# Editing an antibody Fv against a Treponema DUF2764 family protein

The target is a DUF2764 family protein from Treponema sp., possibly a single domain of it.

Target sequence: MSFYYLMSQLPYFSLSQSSPLPITESYFLELAERNLNEAQLKTLKNISLVPEKKPREIDSSFLTAYYAWERDLRFVLGQIRGQRLKKDFSVPNNLSQSFEILSIARTATGFESPLEAEQFLNEQRFLAIKKLQPMDYFSLDSVYAYGLQLKLALRIKQFNEEAGLAEYRSMYDTILGESK

Starting Fv: VH: DVQLQESGPSLVKPSQTLSLTCSVTGDTSKVPILSWIRKFPGNRLEYMGYVDGDGDADYNPSLKSRISITRDTSKNQYYLDLNSVTTEDTATYYCANFALSYWGQGTLVTVSA VL: DIVLTQSPATLSVTPGNSVSLSCRASQSVSTFLHWYQQKSHESPRLLIKAVKYRASGIPSRFSGSGSGTDFTLSINSVETEDFGMYFCQQGYSYPFTFGGGTKLEIK

A model of the two together, with the target as the first chain:
């Protein structure tokens, strides 16, 4: 089934040019409601940045692949934080995916600030969605990928605003303390 | 804050084993996995390997037949053994965390007859 | 092993001017390219991780860019404390490797 009518209405966005974002999540869901059946819309509304601990059967090869990627990332992060590094991920796909996830997790543990580490991870999640999204832009999985990308972009924007506000408040408090 | 400090002999004879200790003090949770790196004369840096919390290690293939990295969890100490050294192993040796964001001060080891 | 080639080997600059240091990888390291500064008789100091993320306490005049095989460290308005050695390091493919370094010196 082609979702040309829905996807052609969706604006392009990227992390480098995402302030402000050209579409709200509520408007996206409004458009999707007119173009998706009940089951598809339920799947879209249940999309989460945090996968369920137990994998469930989902009628989407994209969401299945992304949630597997996210679970693997969380697993490797836990191993490094638990002071153990299993060299064999036993991931059947390929060695380069294992290198990528390990590299992301290792880099994240090098940040002194939890906020900076989370911002780095969210940007890596956005890149992972781009790598996993389907070649057919007008497929159902492209609708799900867009929804997930939008949800993540909003989270990244919120983190940037919170980090900027905290930095501004710290600088403001320093100036006021010195003035007094 | 975490401190890493290398210790050991500054002079080793060819064919002997170079043995160094890294002591980690302060917030040891910031060094869950410990790496060894060396810097040769002429500014070439080489990643030597790491050891994790279970004592499992992984080594640079160029050193695999000669190197051993181990730990003593009760002392927060980590050990580097490099066997059968030559003058080409003369370098400043560093320990660091896995992400290479916290480094020791380094210790110069000269291999000379 | 992934070879990192840094250029130029030496870069002379007058304080206040801006510079760019190049690091090229023999094969893609994605975005897992890190930058270190090392001054005489000191340990390497992490400047930038994963291309563009400044380490804690690193001034905003330091920035990084690139992906895949071509990477750049930029220093806007160089200050006297910036002189020393700069190394890139890839953390993508084991064994991890370092570039040969660029010496930044006063002109």
């Amino acid at each position: 089934m082609s979702f040309y009518y829905l996807m052609s209405q969706l604006p392009y966005f990227s992390l480098s040019q995402s302030s402000p974002l050209p579409i709200t999540e509520s408007y996206f869901l409004e458009l999707a409601e007119r173009n998706l059946n009940e089951a598809q819309l339920k799947t879209l509304k249940n999309i989460s940045l945090v996968p369920e601990k137990k994998p469930r059967e989902i009628d989407s090869s994209f969401l299945t692949a992304y949630y597997a990627w996210e679970r693997d990332l969380r697993f490797v992060l836990g191993q490094i934080r638990g002071q153990r590094l299993k060299k064999d991920f036993s991931v059947p796909n390929n060695l380069s995916q294992s290198f990528e996830i390990l590299s992301i997790a290792r880099t994240a543990t090098g940040f002194e600030s939890p906020l900076e580490a989370e911002q780095f991870l969210n940007e890596q999640r956005f890149l992972a969605i781009k790598k996993l999204q389907p070649m057919d832009y007008f497929s159902l999985d492209s609708v799900y990928a867009y929804g997930l990308q939008l949800k993540l972009a909003l989270r990244i924007k919120q983190f940037n605003e919170e980090a900027g506000l905290a930095e501004y408040r710290s600088m403001y408090d320093t100036i006021l303390g010195e003035s007094k | 804050d975490v401190q890493l400090q290398e210790s050991g002999p500054s002079l080793v004879k060819p064919s002997q084993t170079l043995s160094l200790t890294c002591s980690v003090t302060g917030d040891t949770s910031k060094v869950p996995i410990l790496s060894w790196i060396r810097k040769f004369p002429g500014n070439r840096l080489e990643y030597m390997g790491y050891v994790d919390g279970d004592g499992d290690a992984d080594y640079n293939p160029s050193l695999k037949s000669r190197i051993s990295i181990t730990r003593d969890t009760s002392k927060n100490q980590y050990y580097l053994d490099l066997n059968s050294v030559t003058t080409e192993d003369t370098a400043t040796y560093y320990c660091a965390n896995f992400a290479l964001s916290y480094w020791g001060q380094g210790t110069l080891v000269t291999v000379s007859a | 092993d992934i070879v990192l080639t840094q250029s130029p080997a030496t870069l002379s600059v007058t304080p206040g001017n801006s510079v760019s240091l190049s690091c090229r990888a023999s094969q893609s390291v994605s975005t897992f390219l890190h930058w270190y500064q090392q001054k005489s008789h000191e340990s390497p100091r992490l400047l930038i991780k994963a291309v563009k993320y400044r380490a804690s306490g690193i001034p905003s005049r330091f920035s990084g860019s690139g992906s895949g095989t071509d990477f750049t460290l930029s220093i806007n308005s160089v200050e006297t404390e910036d002189f020393g050695m700069y190394f890139c390091q890839q953390g993508y493919s084991y064994p991890f490797t370092f570039g040969g370094g660029t010496k930044l010196e006063i002109k």

All structures and binding effects here are computed rather than measured, and they may be mistaken.

## 1. H:Gly53→Pro

H:Gly53, in CDR-H2, forms a backbone-to-backbone hydrogen bond with target Gln83. (H: and L: mark the binder's heavy and light chains, each numbered sequentially; unprefixed residues are the target's.) The predicted effect of H:Gly53→Pro on binding is strongly detrimental, and the candidate has no reliable placement on the target. Proline lacks an amide hydrogen and restricts the backbone, so it probably cannot reproduce glycine's close approach. The starting design remains the template for further edits.

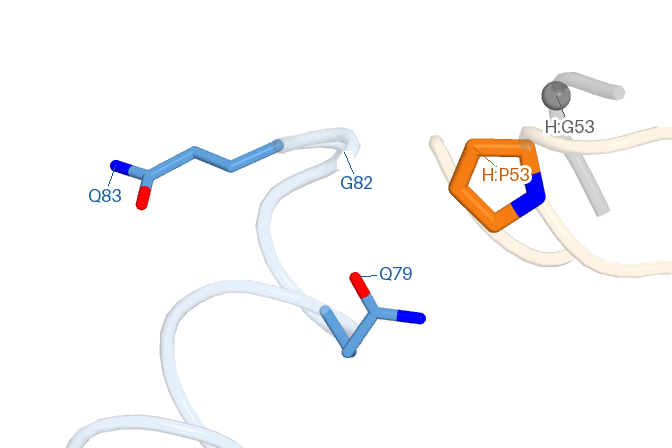
H:Gly53→Pro beside target Gln79, Gly82 and Gln83, with the old residue in gray, the new in orange and the target's in blue. Only one of the repeated predictions is pictured each time, with dashes for its possible hydrogen bonds; the description keeps to bonds found in a majority of the models.

## 2. L:Phe96→Tyr

L:Phe96, in CDR-L3, lies against Arg106 on a target helix. Here's the takeaway for L:Phe96→Tyr: predicted binding improves. Tyrosine keeps the same contact. Its hydroxyl may suit the polar surroundings of an arginine, though no new bond appears to explain the gain. This candidate becomes the template.

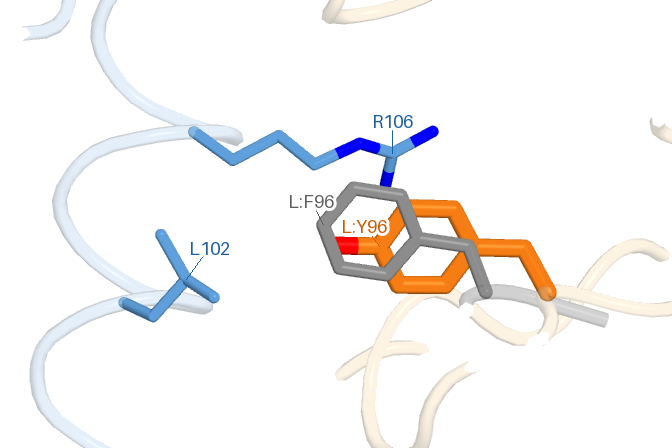
L:Phe96→Tyr with target Leu102 and Arg106.

## 3. H:Ser101→Asp

H:Ser101, in CDR-H3, rests against target Gly110. Introduced into the template, H:Ser101→Asp produces a large loss in predicted binding. Aspartate still meets Gly110, while L:Lys49 gains a hydrogen bond to that glycine's backbone and L:Ala50 reaches Phe120. These contacts do not explain the loss; one possibility is the cost of partly burying a charge. The edit is dropped.

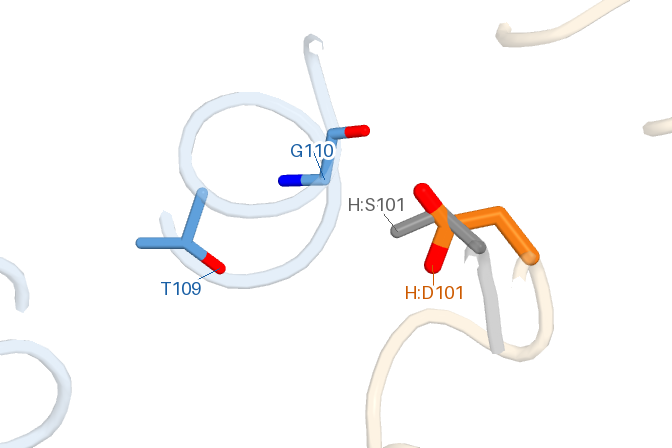
H:Ser101→Asp with target Thr109 and Gly110.

## 4. H:Tyr102→Ile, L:Tyr53→Arg, L:Gly91→Arg

H:Tyr102, in CDR-H3, only grazes target Glu112. L:Tyr53, in CDR-L2, lies against Phe111, Phe120 and Glu123 and hydrogen-bonds to that glutamate. L:Gly91, in CDR-L3, bonds to Ser103 through its backbone.

After these edits the modelled interface is plausibly much less stable, and no dependable binding mode emerges. Losing an aromatic ring beside the phenylalanines could matter, as could crowding the helix with an arginine, but the effects cannot be separated. The template stays.

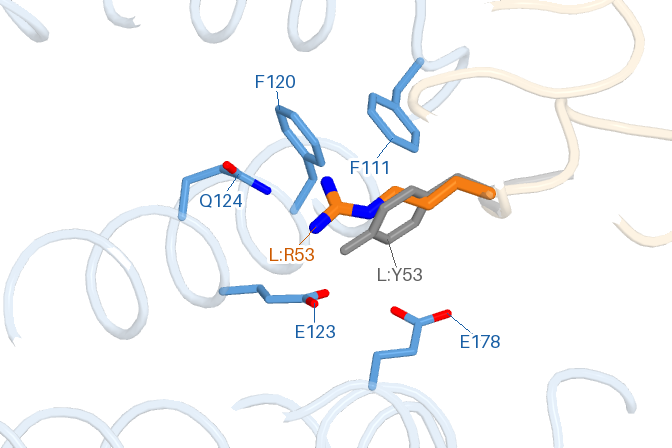
L:Tyr53→Arg, overlaid on the template's pose, with target Phe111, Phe120, Glu123, Gln124 and Glu178.

## 5. L:Phe32→Tyr, L:His34→Arg, L:Tyr96→Leu

In CDR-L1, L:Phe32 covers target Ser103 and Ile104, and L:His34 brushes Arg106 and Thr107. L:Tyr96 contacts Arg106. The computed effect of the three edits on binding is severely detrimental, leaving the complex without a trustworthy pose. L:Arg34 would bring a long, positive side chain close to Arg106, a possible but untested cause. None is kept.

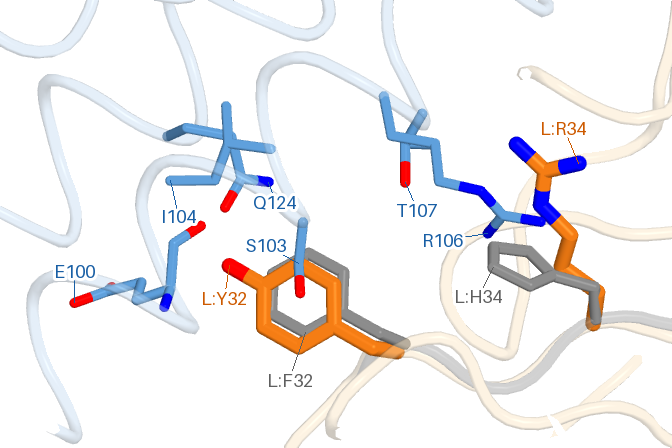
L:Phe32→Tyr and L:His34→Arg, overlaid on the template's pose, with target Glu100, Ser103, Ile104, Arg106, Thr107 and Gln124.

## 6. L:Phe32→Val

This edit shrinks the ring that lies over target Ser103 and Ile104. The takeaway for L:Phe32→Val is that predicted binding deteriorates sharply. Valine touches Ser103 but no longer Ile104, and L:Ser56 leaves Glu112. New contacts from H:Asp52 to Arg84 and L:Ala50 to Phe120 do not compensate. Valine is probably too short to cover this hydrophobic part of the helix, and the template keeps phenylalanine.

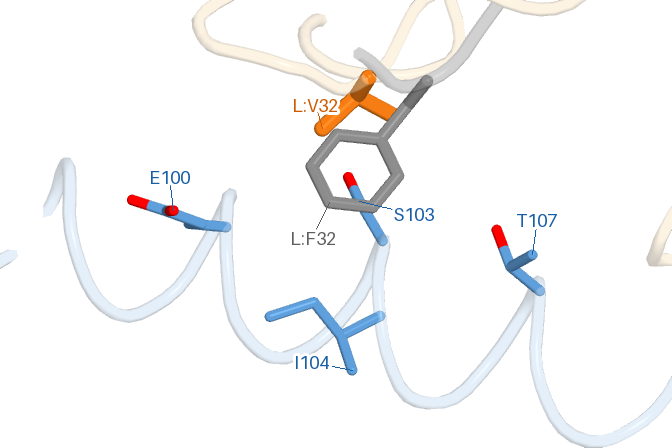
L:Phe32→Val with target Glu100, Ser103, Ile104 and Thr107.

## 7. H:Ser101→Gly, L:Ser56→Lys, L:Gln89→Leu

H:Ser101 contacts target Gly110. L:Ser56, in CDR-L2, touches and hydrogen-bonds to Glu112, and L:Gln89, in CDR-L3, just reaches Arg106. Introduced into the template, the edits produce a large loss in computed binding.

H:Gly101 and L:Leu89 make no lasting target contact. L:Lys56 stays beside Glu112 but loses the hydrogen bond and forms no salt bridge, so neighboring opposite charges need not pair. L:Tyr92 also leaves Phe99, while L:Ala50 gains Phe120. Several small losses may be adding up. The template is unchanged.

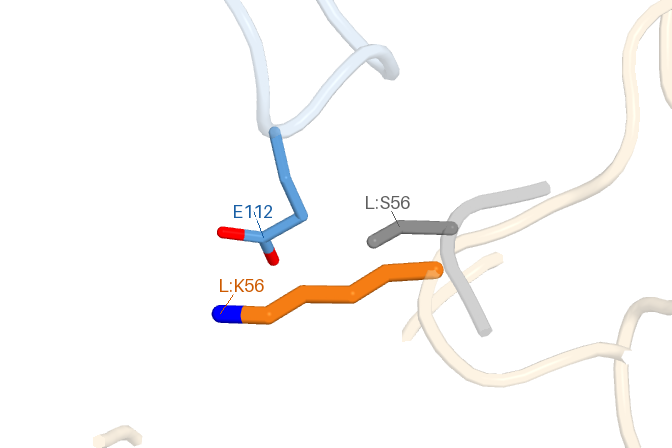
L:Ser56→Lys with target Glu112.

## 8. H:Ser101→Ala, L:Tyr53→Leu, L:Gly91→Thr

The original residues meet target Gly110 (H:Ser101), the Phe111–Phe120–Glu123 patch (L:Tyr53) and Ser103 (L:Gly91). With these edits the predicted interface is plausibly far less stable, and the Fv's position is uncertain. Leucine cannot supply tyrosine's hydrogen bond, and branched threonine may not fit where glycine did. Candidate 4 changed both light-chain positions too, so neither is isolated. The edits are discarded.

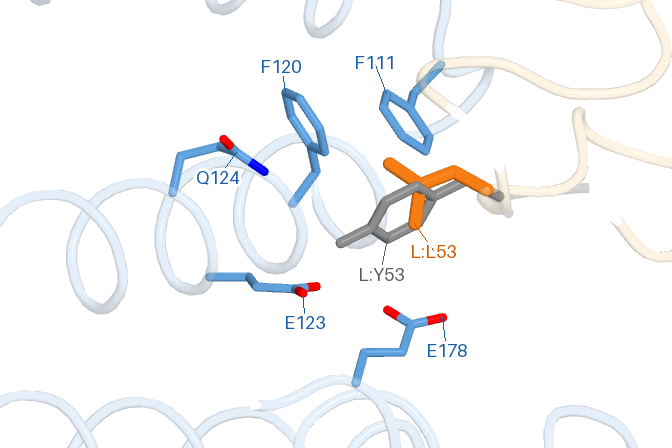
L:Tyr53→Leu, overlaid on the template's pose, with target Phe111, Phe120, Glu123, Gln124 and Glu178.

## 9. L:Ser56→Tyr, L:Gly91→Arg, L:Tyr96→Glu

L:Ser56 bonds to target Glu112, L:Gly91 bonds to Ser103, and L:Tyr96 leans on Arg106. The predicted effect of this set on binding is strongly detrimental, with no credible docking arrangement. Every replacement of L:Gly91 so far accompanies such a result, which suggests little room against the helix, although other edits are always present. The template stands.

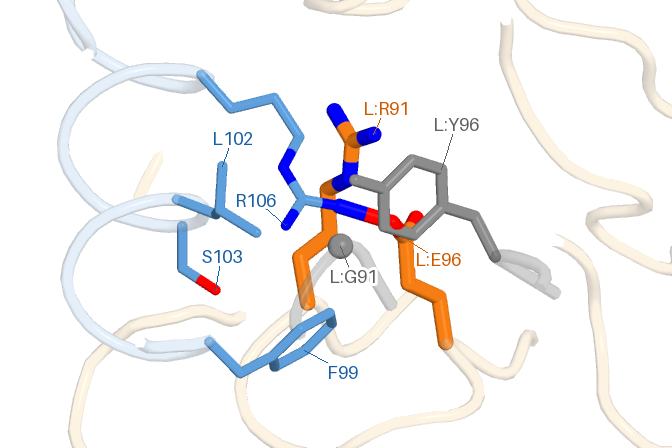
L:Gly91→Arg and L:Tyr96→Glu with target Phe99, Leu102, Ser103 and Arg106.

## 10. L:Tyr92→Asn

L:Tyr92, in CDR-L3, sits against target Phe99. For L:Tyr92→Asn, the takeaway is that modelled binding deteriorates. Asparagine makes a backbone hydrogen bond to Ser103 and L:Ala50 picks up Phe120, but the Phe99 contact disappears. The aromatic packing seems worth more than those additions, and tyrosine is retained.

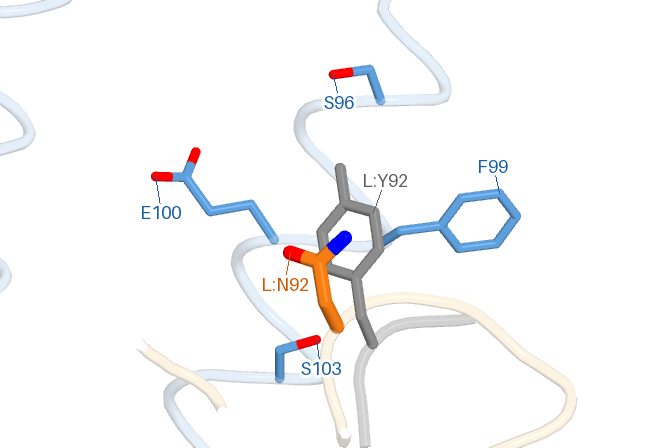
L:Tyr92→Asn with target Ser96, Phe99, Glu100 and Ser103.

## 11. H:Tyr50→Arg

H:Tyr50, in CDR-H2, touches target Leu85 in the starting design but has no consistent contact in the template. Introduced there, H:Tyr50→Arg produces a gain in predicted binding.

Arginine reaches Leu85, probably helped by its long, flexible hydrocarbon stem. Elsewhere, H:Lys30 bonds to the backbone of Glu112, H:Asp52 meets Arg84, and L:Lys49 meets Thr107, suggesting that the whole Fv settles more closely. This candidate is the new template.

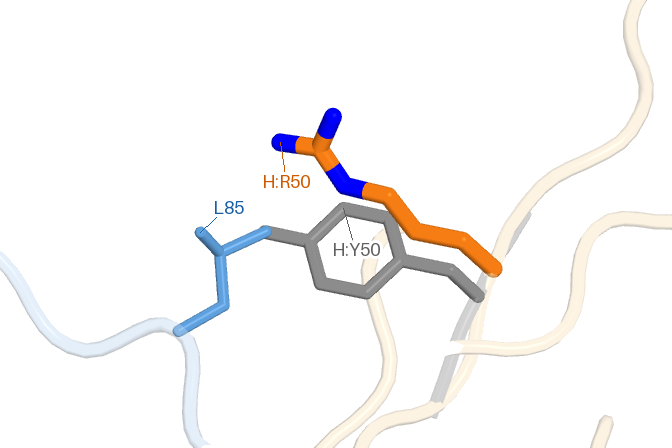
H:Tyr50→Arg with target Leu85.

## 12. L:Tyr92→Thr

In this template, L:Tyr92 hydrogen-bonds to target Ser96 as well as touching Phe99. The computed interface after L:Tyr92→Thr is plausibly less stable. Threonine only skims Phe99 and Ser103. Contacts from H:Lys30 to Glu112, H:Ala99 to Arg106 and H:Ser101 to Gly110 also vanish. As with asparagine, a short side chain appears unable to replace the ring's reach, and the edit is dropped.

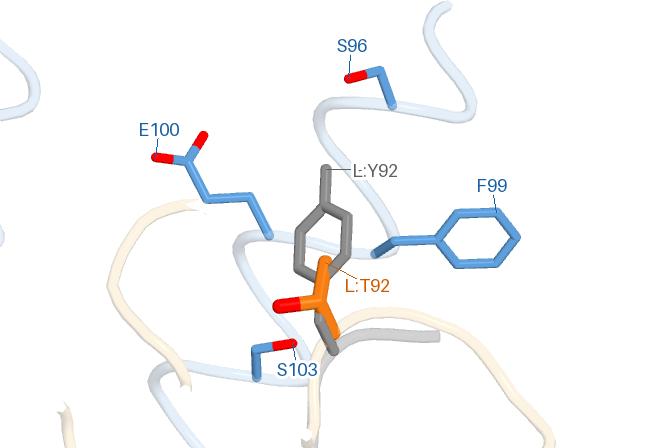
L:Tyr92→Thr with target Ser96, Phe99, Glu100 and Ser103.

## 13. H:Arg50→Met, H:Phe98→Gln, L:Lys49→Trp

H:Arg50 contacts target Leu85. H:Phe98, in CDR-H3, nestles among Ile80, Leu85 and Arg106 and bonds to that arginine through its backbone. Framework residue L:Lys49 lies along Thr107, Gly110 and Phe111.

The modelled effect of these edits on binding is severely detrimental, and no convincing complex forms. Polar glutamine may serve the hydrophobic cluster poorly, and tryptophan may be too bulky, but neither is tested alone. The template is kept.

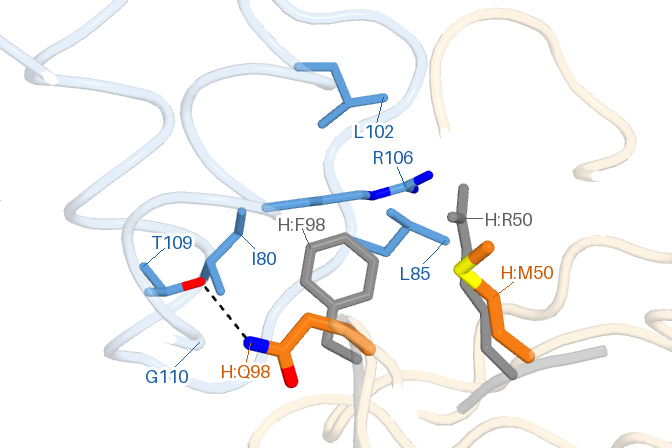
H:Phe98→Gln and H:Arg50→Met with target Ile80, Leu85, Leu102, Arg106, Thr109 and Gly110.

## 14. H:Asp52→Phe, H:Asp56→Glu, L:Tyr92→Asp

In CDR-H2, H:Asp52 touches target Arg84 and bonds to the Leu85 backbone, while H:Asp56 forms a salt bridge with Lys86. L:Tyr92 engages Ser96 and Phe99. Here's the takeaway for this combination: predicted binding deteriorates.

H:Phe52 spreads over Leu85, Lys86 and Lys87 without the hydrogen bond, H:Glu56 touches Lys87 without the salt bridge, and L:Asp92 merely grazes Ser103. H:Arg50 leaves Leu85 and ends up near the like-charged Arg106, while H:Lys30 and H:Ile33 lose Glu112 and Ile80, respectively. Lost polar pairing may contribute, though removing L:Tyr92 is already unfavorable alone. Nothing carries forward.

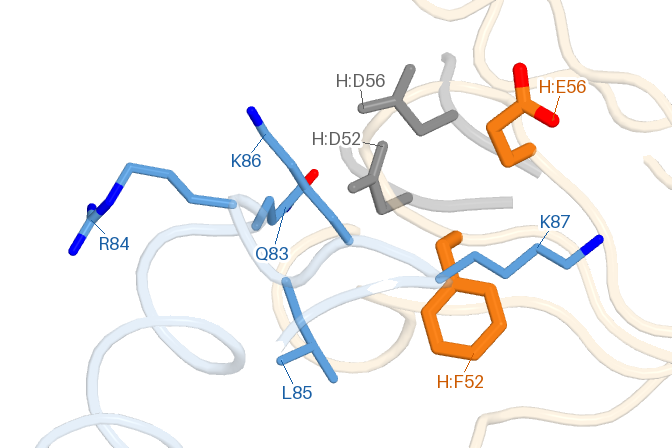
H:Asp52→Phe and H:Asp56→Glu with target Gln83, Arg84, Leu85, Lys86 and Lys87.

## 15. H:Pro32→Tyr, L:Lys52→Arg, L:Tyr96→Glu

H:Pro32, in CDR-H1, fits against target Ile80 and Gln83. L:Lys52, in CDR-L2, lightly touches Glu123, and L:Tyr96 contacts Arg106. Introduced into the template, these edits produce a large loss in expected binding.

L:Arg52 and L:Glu96 form salt bridges with Glu123 and Arg106, respectively, and H:Tyr102 gains Glu112. However, H:Tyr32 lands on Arg81 and Gly82, both H:Ile33 and H:Arg50 lose Leu85, and H:Lys30 loses its Glu112 bond. The loosened grip on Leu85 may outweigh the new charge pairs. The template stays.

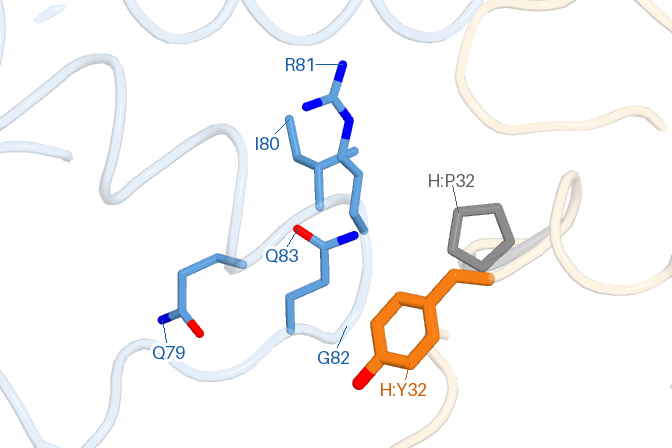
H:Pro32→Tyr with target Gln79, Ile80, Arg81, Gly82 and Gln83.

## 16. H:Tyr102→Asn, L:Lys49→Leu, L:Tyr96→Met

H:Tyr102 has only a glancing contact with target Glu112. L:Lys49 runs along Thr107, Gly110 and Phe111, and L:Tyr96 meets Arg106. After these edits the predicted interface is plausibly more stable.

L:Leu49 and L:Met96 keep their predecessors' contacts, while H:Asn102 has no persistent partner. H:Lys30 gains a salt bridge with Glu112, H:Arg50 bonds to the Leu85 backbone, and H:Asp52 adds packing against Leu85. The H:Asp54–Arg84 salt bridge is lost, as are the H:Phe98–Arg106 and L:Tyr92–Ser96 hydrogen bonds. Leucine may cover its largely nonpolar patch without the cost of burying a charge, but no single edit can be credited. All three enter the template.

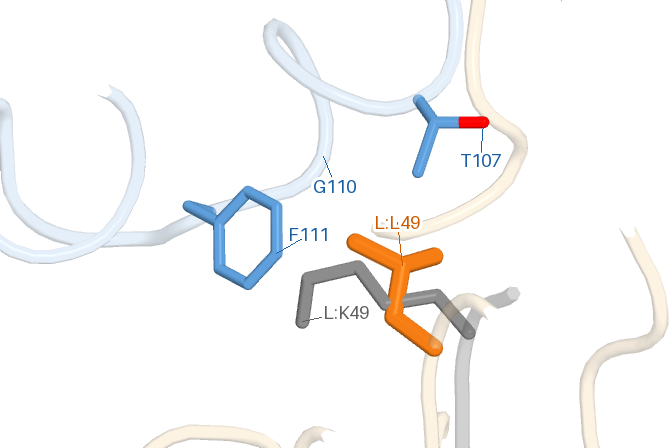
L:Lys49→Leu with target Thr107, Gly110 and Phe111.

## 17. H:Gly53→Phe

H:Gly53 still pairs its backbone with that of target Gln83. The predicted effect of H:Gly53→Phe on binding is detrimental. The ring touches Gly82, the backbone bond disappears and the Fv shifts. L:Ser56 bonds to Glu112 and L:Tyr92 regains Phe99, but H:Lys30 loses its salt bridge, H:Pro32 leaves Ile80 and H:Ile33 leaves Leu85. Together with the proline result, this suggests that glycine's small size and flexibility let the two backbones meet. The edit is dropped.

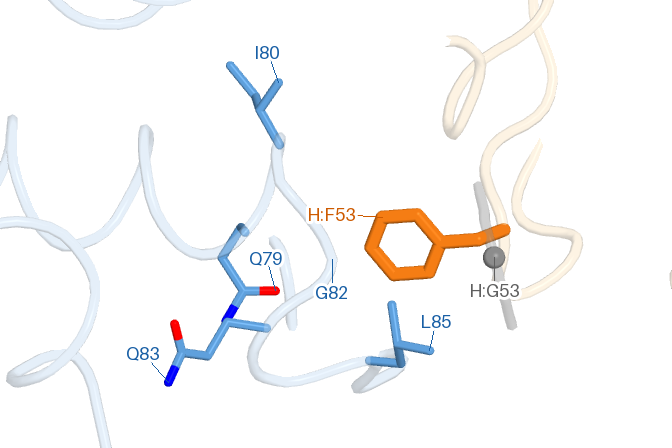
H:Gly53→Phe with target Gln79, Ile80, Gly82, Gln83 and Leu85.

## The resulting design

Candidate 16 is the best overall, with a confidently modelled interface and predicted binding far better than the starting design's. It carries H:Tyr50→Arg, H:Tyr102→Asn, L:Lys49→Leu and L:Phe96→Met, the last by way of tyrosine.

Final Fv: VH: DVQLQESGPSLVKPSQTLSLTCSVTGDTSKVPILSWIRKFPGNRLEYMGRVDGDGDADYNPSLKSRISITRDTSKNQYYLDLNSVTTEDTATYYCANFALSNWGQGTLVTVSA VL: DIVLTQSPATLSVTPGNSVSLSCRASQSVSTFLHWYQQKSHESPRLLILAVKYRASGIPSRFSGSGSGTDFTLSINSVETEDFGMYFCQQGYSYPMTFGGGTKLEIK

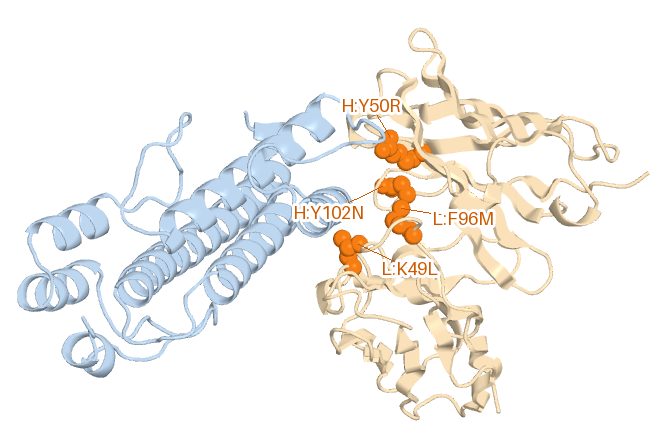
The final complex, with the target in pale blue, the binder in pale orange and side chains that differ from the start as orange spheres.

## What this target wants from a binder

Around target Ile80 and the Gln83–Lys87 loop, the predictions favor close packing combined with backbone hydrogen bonds. H:Pro32, H:Ile33 and H:Phe98 supply the nonpolar surface, H:Arg50 and H:Asp52 bond to the Leu85 backbone, and H:Gly53 pairs with Gln83. Of these, only the arginine and glycine are supported by single edits.

Along the helix bearing Ser103 and Arg106, they favor aromatic rings at L:Phe32 and L:Tyr92, probably glycine at L:91, and a sizeable uncharged residue at L:96, either tyrosine or, in combination, methionine. Toward Gly110, Phe111 and Phe120, the preferred design uses small, neutral H:Ser101, hydrophobic L:Leu49 and aromatic L:Tyr53. Salt bridges from H:Lys30 to Glu112 and L:Lys52 to Glu123 complete the interface.

The predictions disfavor proline or bulk at H:53, aspartate at H:101, short side chains at L:32 and L:92 and, less certainly, replacing L:Gly91 or L:Tyr53. They also suggest that new salt bridges are a poor trade for the packing around Leu85.